User: The target is a bacterial DUF2283 domain-containing protein.

Target sequence: MKFTYDPEADAAYFRLSKTRPQAAVEVREGVILHVTEHDKIVGIEILDAKSRLPIPALMKSPVADGAHSH

Starting nanobody sequence: AVQLQASGGGFVQPGGSLRLSCAASGFTSGIKAMGWFRQAPGKEREFVSAIFRDSGFTYYADSVKGRFTISRDNSKNTVYLQMNSLRAEDTATYYCAASLLSTYRPQFYDYWGQGTQVTVSS

Structure prediction before any mutation:
Amino acid sequence: MKFTYDPEADAAYFRLSKTRPQAAVEVREGVILHVTEHDKIVGIEILDAKSRLPIPALMKSPVADGAHSH
Amino acid sequence: AVQLQASGGGFVQPGGSLRLSCAASGFTSGIKAMGWFRQAPGKEREFVSAIFRDSGFTYYADSVKGRFTISRDNSKNTVYLQMNSLRAEDTATYYCAASLLSTYRPQFYDYWGQGTQVTVSS
Repeated sequence: MKFTYDPEADAAYFRLSKTRPQAAVEVREGVILHVTEHDKIVGIEILDAKSRLPIPALMKSPVADGAHSH
Repeated sequence: AVQLQASGGGFVQPGGSLRLSCAASGFTSGIKAMGWFRQAPGKEREFVSAIFRDSGFTYYADSVKGRFTISRDNSKNTVYLQMNSLRAEDTATYYCAASLLSTYRPQFYDYWGQGTQVTVSS
């Protein structure tokens, strides 16, 4: 599992699998599940991320894949 | 295949406005998002704005909120970017792009236009 945060877009992504998504399900405004067959969740996209997620804590996690500094 | 034709770039003074257009053709029924990205010299490509086809949801980078507006025509195959209150830091090549997923992530945009230059200078 890998976590990335784009500070310019204020958007976060949790990559749960290396499998490329086949479809997206917008659960709510700015909360998107990326899925494959049989509704397997392979990624989660969160927009307006700094107001929704503990970004500083997530960036300290072992799963963080580096942050874009700007 | 999807082809994207972008237009509307140019030179403008600070505080000015430009409107970019991007028309999609070819296999457009699979498109789930269209958006704009930009790249200034010496910088990485950055997200500007996107519109999701099914929901009509629009999303903007923080640096352009309140100044730029993304919209689309009735077919949902042409998108526009109205850029107001332009600043020197908006100077970049602007790329239209399309994705088969509802996403902001450039890695999931498979179709890219040629780019159009926007230059904001005194």

Reply: All structures and outcomes here come from computational predictions of the interface, not from measurements.

User: What happens with binder Phe52 to Gly and Phe57 to Tyr, both in CDR2?

Reply: Phe52 rests against target Glu26 and Ile32, and Phe57 against target Glu29 and Leu47. The pair is computed to be strongly unfavorable relative to the start, and no reliable binding pose emerges. Glycine removes a whole ring and may loosen the loop, but neither mutation can be blamed individually.

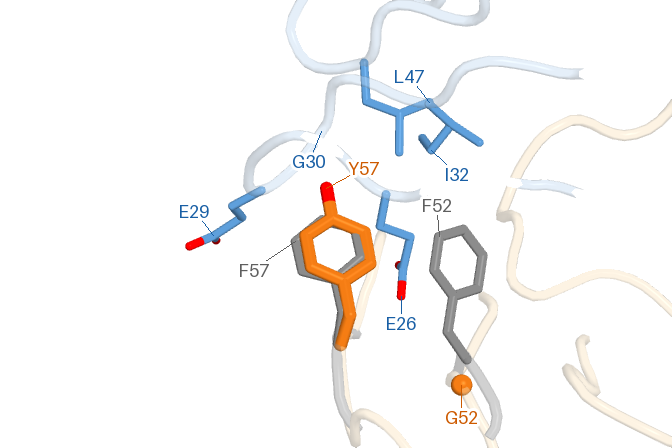
Phe52 to Gly and Phe57 to Tyr are overlaid on the earlier pose, with old side chains gray, new ones orange, and target Glu26, Glu29, Ile32 and Leu47 blue. Only one of the repeated predictions is pictured each time, with dashes for its possible hydrogen bonds; the text counts only contacts that most of the models share.

User: What about binder Phe57 to Lys alone?

Reply: Replacing the ring that touches target Glu29 and Leu47 is computed to be highly unfavorable, leaving the nanobody's placement uncertain. Lysine could pair with the glutamate, but this design may depend on the ring to cover the leucine.

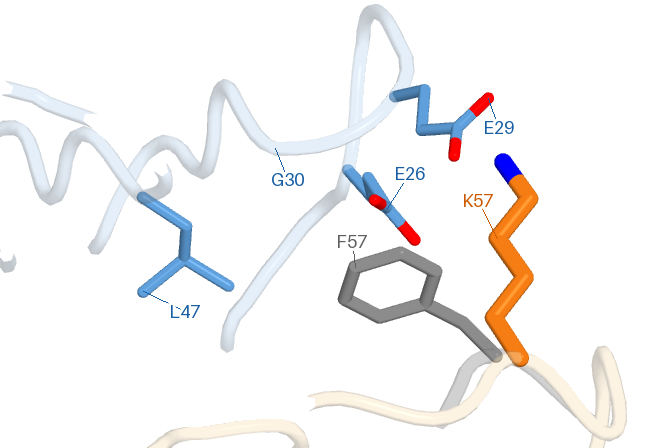
Phe57 to Lys is shown with target Glu26, Glu29 and Leu47.

User: And binder Phe57 to Tyr with Gln107 to Leu in CDR3?

Reply: Phe57 lies on target Glu29 and Leu47, while Gln107 only grazes target Arg20. This candidate is computed to be very unfavorable and yields no dependable complex. The added hydroxyl may be poorly accommodated, though its effect is not isolated.

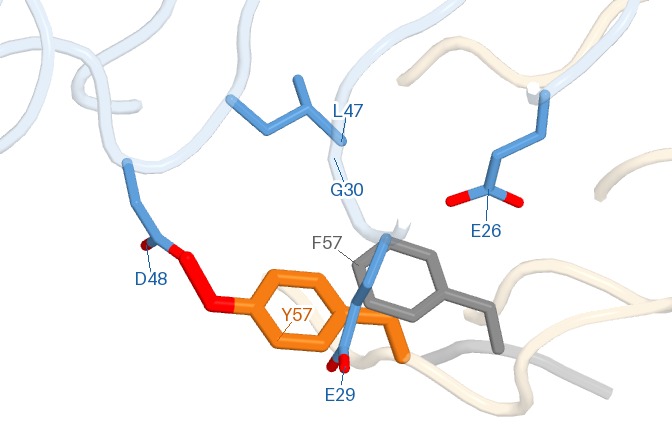
Phe57 to Tyr appears near target Glu29, Leu47 and Asp48.

User: How does binder Arg105 to Gln fare?

Reply: This CDR3 arginine hydrogen-bonds to target Thr4 and leans on target Tyr13. The mutation is computed to be roughly neutral, so the start remains the best design so far. Glutamine keeps the Tyr13 contact and adds packing and hydrogen bonds with target Glu45. Losing the Thr4 bond, along with contacts elsewhere to target Glu26 and Leu47, may cancel those gains.

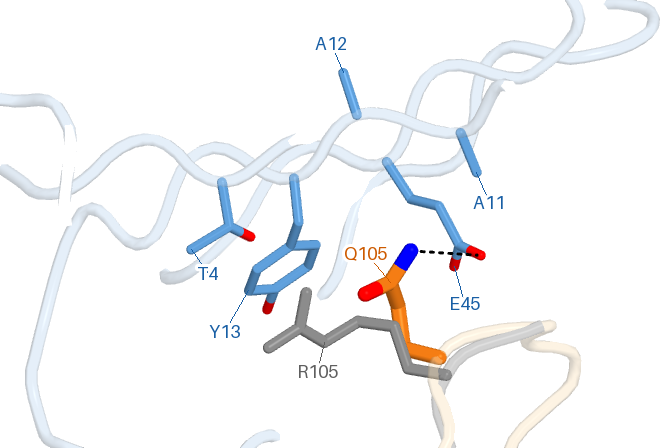
Arg105 to Gln is drawn with target Thr4, Tyr13 and Glu45.

User: What about binder Thr103 to Arg with Tyr104 to Trp?

Reply: Both CDR3 residues hydrogen-bond to target Glu45, Tyr104 through its backbone, and the tyrosine also lies against target Ala9, Ala11, Glu45 and Leu47. Together the mutations are computed to be strongly unfavorable. No pose is trustworthy, perhaps because two larger side chains crowd this patch.

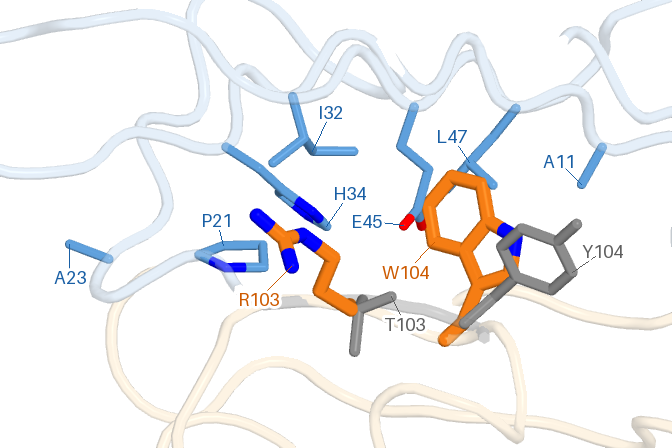
Thr103 to Arg and Tyr104 to Trp are placed on the earlier pose near target Ala11, His34, Glu45 and Leu47.

User: And binder Tyr104 to His by itself?

Reply: Exchanging the tyrosine that spans target Ala9, Ala11, Glu45 and Leu47 is computed to be unfavorable. Histidine retains the backbone bond to Glu45 and the Leu47 contact but loses the alanines. A smaller, more polar ring probably suits these nonpolar side chains less well.

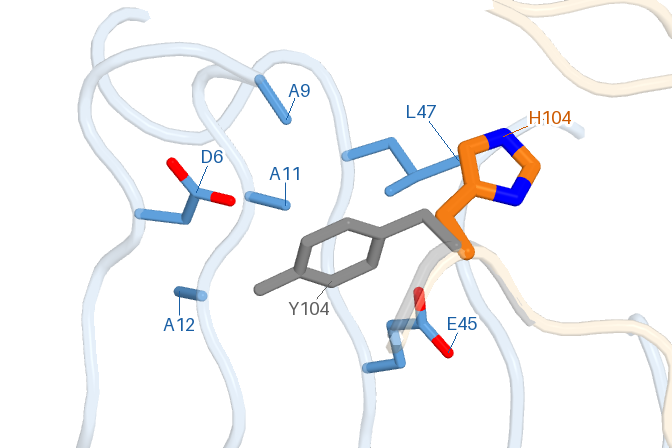
Tyr104 to His is shown among target Ala9, Ala11, Glu45 and Leu47.

User: What do binder Thr103 to Arg and Phe108 to Val do together?

Reply: Thr103 bonds to target Glu45, and Phe108, also in CDR3, nestles among target Tyr13, Pro21 and His34. The result is computed to be highly unfavorable, without a credible docking arrangement. Arginine may be too large, valine too small, or both.

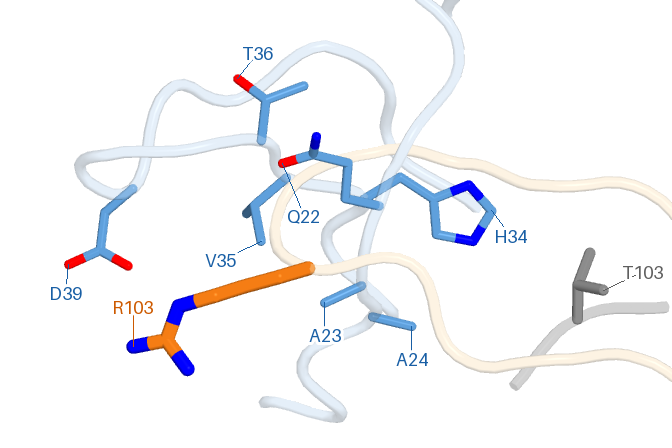
Thr103 to Arg is overlaid on the earlier pose beside target Gln22, Ala23, Ala24 and His34.

User: How about binder Ser102 to Phe with Asp110 to Glu?

Reply: In CDR3, Ser102 touches target Glu26 and Asp110 forms a salt bridge with target Arg20. This combination is computed to be very unfavorable, and the complex cannot be placed reliably. Glutamate preserves the charge, so its extra length or the new ring's bulk may be responsible.

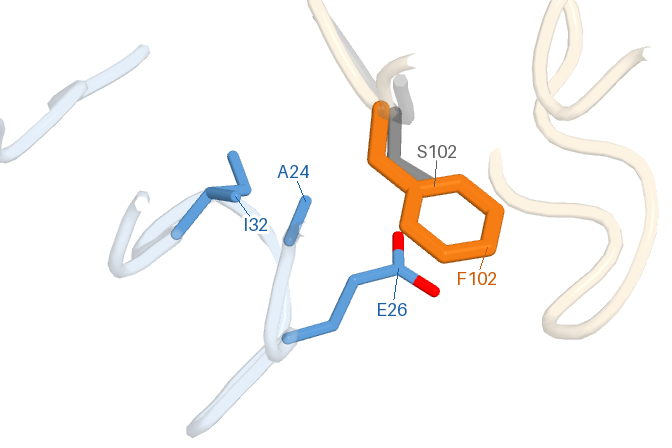
Ser102 to Phe is set on the earlier pose near target Ala24, Glu26 and Ile32.

User: What about binder Arg105 to Phe?

Reply: The arginine bonds to target Thr4 and touches target Tyr13. Its replacement is computed to be favorable, making this the best design so far. Phenylalanine gives up the hydrogen bond but covers target Ala11, Ala12, Tyr13 and Glu45. Binder Leu101 also reaches target Ala24, and binder Tyr104 gains a hydrogen bond to target Asp6. The site seems to reward broad nonpolar packing, and Phe105 carries forward.

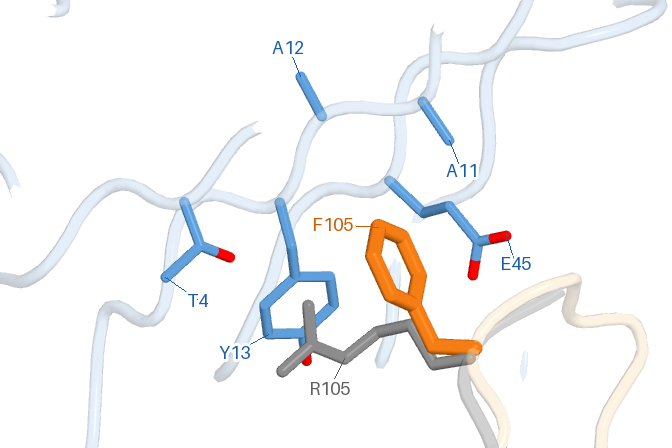
Arg105 to Phe appears with target Thr4, Ala11, Ala12, Tyr13 and Glu45.

User: On that design, what do binder Ser55 to Asn and Ser102 to Phe do?

Reply: Ser55 in CDR2 hydrogen-bonds to target Glu26, which Ser102 also touches. The pair is computed to be unfavorable. Asparagine maintains the bond, while the ring meets target Ala24 instead of Glu26. It may fit awkwardly there, but the two effects cannot be separated.

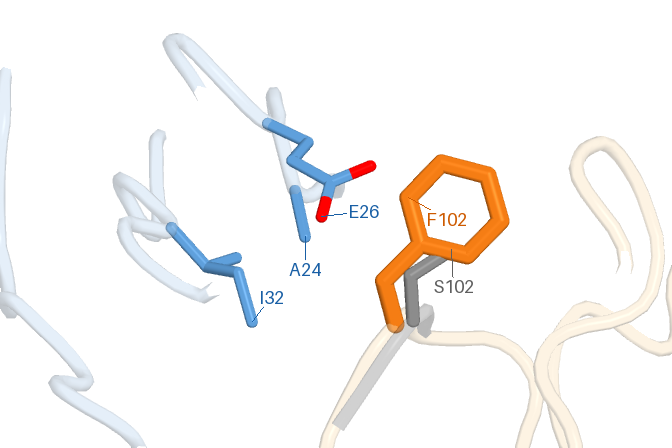
Ser102 to Phe is drawn beside target Ala24, Glu26 and Ile32.

User: What does binder Phe57 to Lys do with Phe105 present?

Reply: Phe57 still contacts target Glu29 and Leu47. The mutation is again computed to be strongly unfavorable, with no settled pose. The ring's cover over Leu47 plausibly still matters.

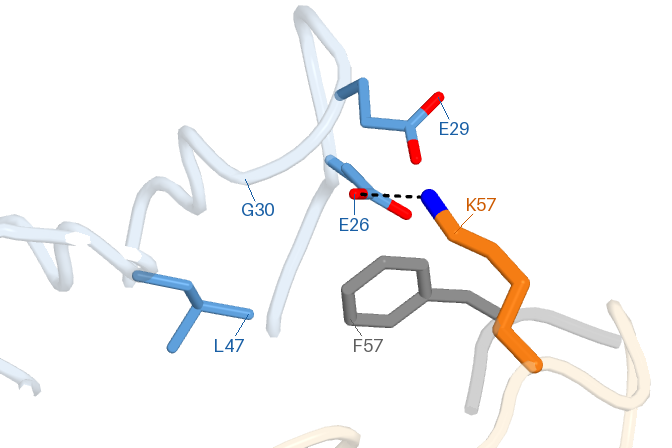
Phe57 to Lys appears alongside target Glu26, Glu29 and Leu47.

User: And binder Ser102 to Thr with Tyr104 to Leu?

Reply: Ser102 touches target Glu26. Tyr104 contacts target Asp6, Ala9, Ala11 and Leu47, with hydrogen bonds to Asp6 and, through its backbone, target Glu45. This candidate is computed to be strongly favorable, and both mutations join the best design so far.

Threonine only brushes the target, while leucine keeps the backbone bond and the Leu47 contact. Binder Phe52 now meets Leu47 as binder Phe57 leaves it, and the binder's framework residues Phe47 and Ala61 gain contacts with target Ala9 and Glu8, respectively. Binder Ser55 and Tyr59 lose hydrogen bonds. The interface may settle into better packing overall, but neither mutation earns the credit alone.

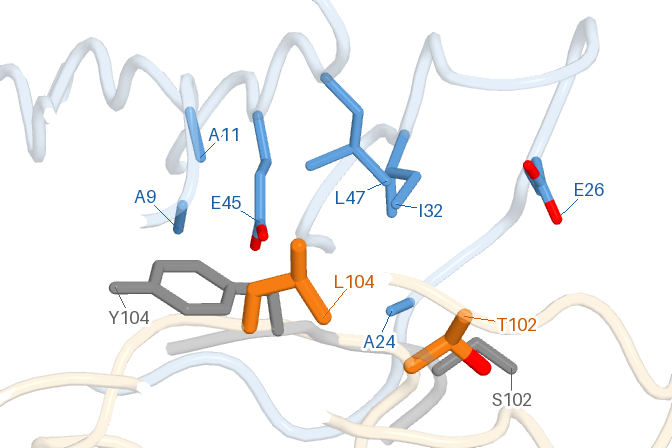
Ser102 to Thr and Tyr104 to Leu are shown with target Ala9, Glu26, Ile32, Glu45 and Leu47.

User: How does binder Phe108 to Thr fare?

Reply: The ring sits among target Tyr13, Pro21 and His34. Removing it is computed to be highly unfavorable, and no convincing complex is predicted. A short polar side chain probably cannot fill the space between those rings.

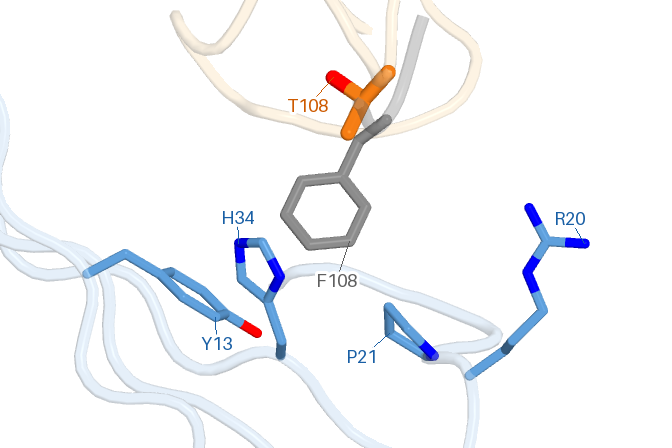
Phe108 to Thr is shown amid target Tyr13, Pro21 and His34.

User: What about binder Thr103 to Arg on its own?

Reply: Thr103 hydrogen-bonds to target Glu45. Arginine is computed to be very unfavorable even alone, leaving the pose unresolved. Although its charge complements glutamate, there is probably too little room for it.

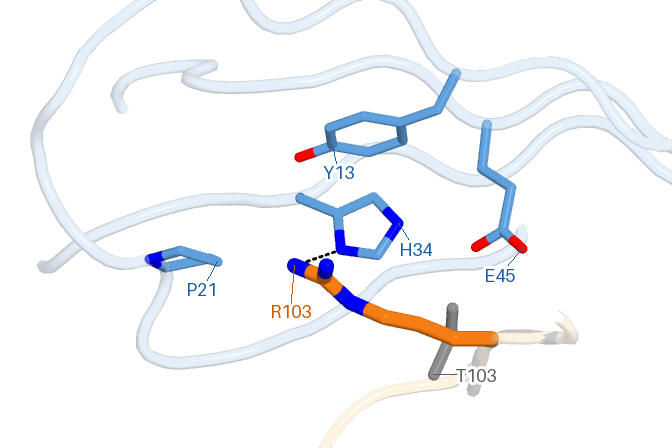
Thr103 to Arg is drawn with target Tyr13, Pro21, His34 and Glu45.

User: And binder Thr103 to Ala?

Reply: This removes the hydroxyl that bonds to target Glu45, and it is computed to be strongly unfavorable. Alanine makes only glancing contact with target His34 and Glu45, and new contacts from binder Thr102 to target Ile32 and His34 do not compensate. The position appears to need both compactness and a hydrogen bond.

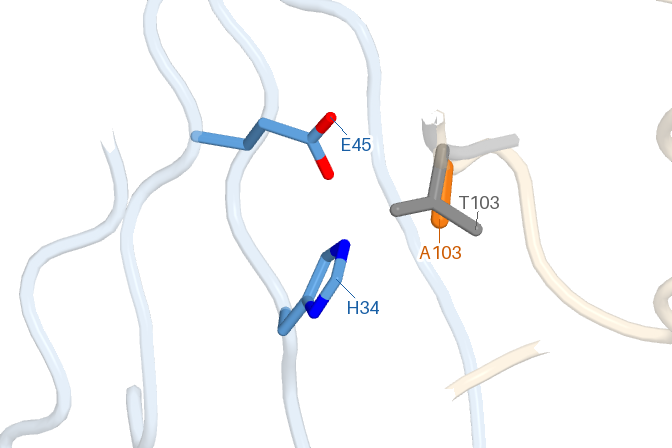
Thr103 to Ala appears beside target His34 and Glu45.

User: What happens with binder Phe105 to Met and Gln107 to Thr?

Reply: Phe105 now covers target Asp6, Ala11, Ala12, Tyr13 and Glu45, and Gln107 has a backbone hydrogen bond to target Arg20. The pair is computed to make little difference and is not kept. Methionine holds on to Ala11, Tyr13 and Glu45, while threonine has no lasting target contact. This suggests that another sizable nonpolar residue can serve at 105 and that the bond from 107 is dispensable, though opposing effects could cancel.

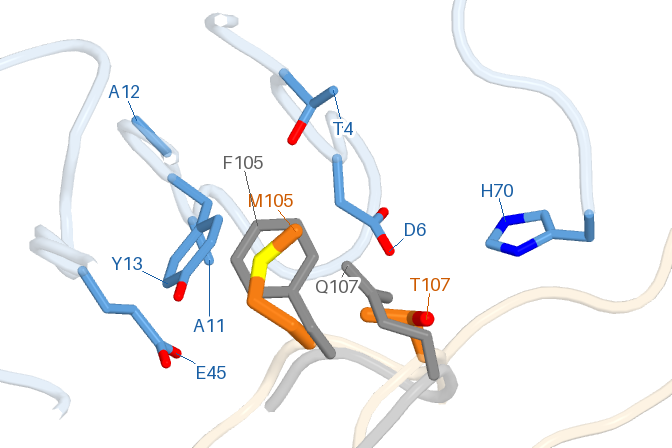
Phe105 to Met and Gln107 to Thr are shown with target Asp6, Ala11, Tyr13 and Glu45.

User: How about binder Leu101 to Tyr?

Reply: This CDR3 leucine lies against target Pro21, Ala23 and Ala24. Tyrosine is computed to be unfavorable. It keeps those contacts and adds a hydrogen bond to the Pro21 backbone, so the contacts do not explain the decline.

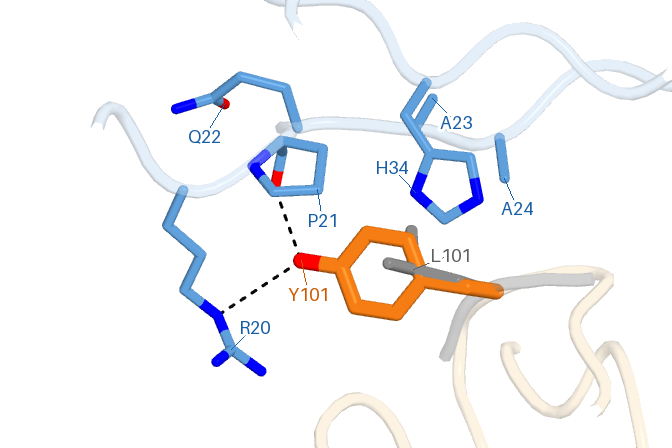
Leu101 to Tyr is drawn against target Pro21, Ala23 and Ala24.

User: And binder Phe52 to Asn with Leu104 to Trp?

Reply: Both residues touch target Leu47; Phe52 also meets target Ile32, and the Leu104 backbone bonds to target Glu45. The candidate is computed to be highly unfavorable, with no reliable arrangement. Asparagine may sacrifice nonpolar cover and tryptophan may crowd the site, but their shares are unknown.

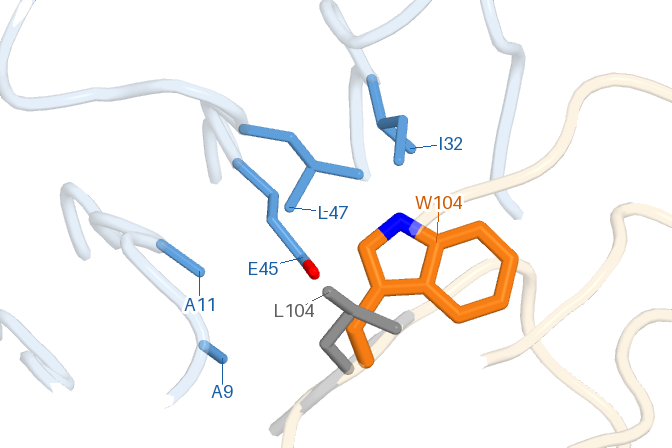
Leu104 to Trp appears among target Ala9, Ile32, Glu45 and Leu47.

User: What does binder Phe57 to Lys do with Thr102 and Leu104 present?

Reply: Here Phe57 touches only target Glu29. The mutation is computed to be favorable and enters the best design so far. Lysine forms a salt bridge with Glu29. It fares badly in the designs where Phe57 also covers target Leu47, so a likely explanation is that binder Phe52 now does that job, freeing position 57 for a charge pair.

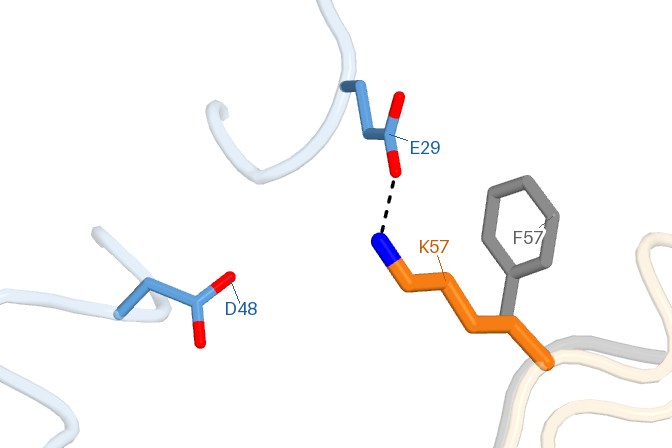
Phe57 to Lys is shown with target Glu29 and Asp48.

User: Which candidate is best overall?

Reply: It combines binder Phe57 to Lys, Ser102 to Thr, Tyr104 to Leu and Arg105 to Phe, and is computed to be far more favorable than the start.

Its sequence: AVQLQASGGGFVQPGGSLRLSCAASGFTSGIKAMGWFRQAPGKEREFVSAIFRDSGKTYYADSVKGRFTISRDNSKNTVYLQMNSLRAEDTATYYCAASLLTTLFPQFYDYWGQGTQVTVSS

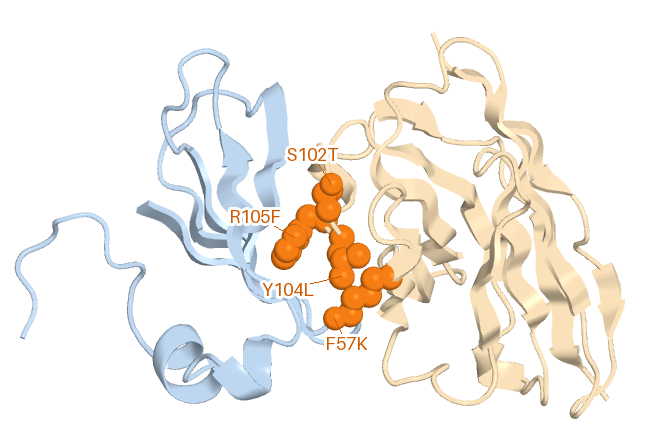
The whole complex shows the target in pale blue and the binder in pale orange, with side chains that differ from the start as orange spheres.

User: What does this target want from a binder?

Reply: The predictions favor nonpolar CDR3 packing around a compact hydrogen-bonding residue, binder Thr103, paired with target Glu45. They favor binder Leu101 against target Pro21, Ala23 and Ala24, and binder Phe108 among target Tyr13, Pro21 and His34. Binder position 105 suits phenylalanine, or possibly methionine, over target Ala11 and Tyr13. Binder Leu104, accompanied by Thr102, shares target Leu47 with binder Phe52.

Around that core, the modelled salt bridges join binder Asp110 to target Arg20, binder Asp62 to target Lys50, and binder Lys57 to target Glu29. Lysine at 57 is favored only in the design where Phe52 has taken over the Leu47 contact.

On the binder, the predictions disfavor arginine or alanine at 103, threonine at 108, histidine at 104 and tyrosine at 101. Phenylalanine at 102, tryptophan at 104, tyrosine at 57, valine at 108 and loss of the ring at 52 also look risky, though that evidence comes only from paired mutations.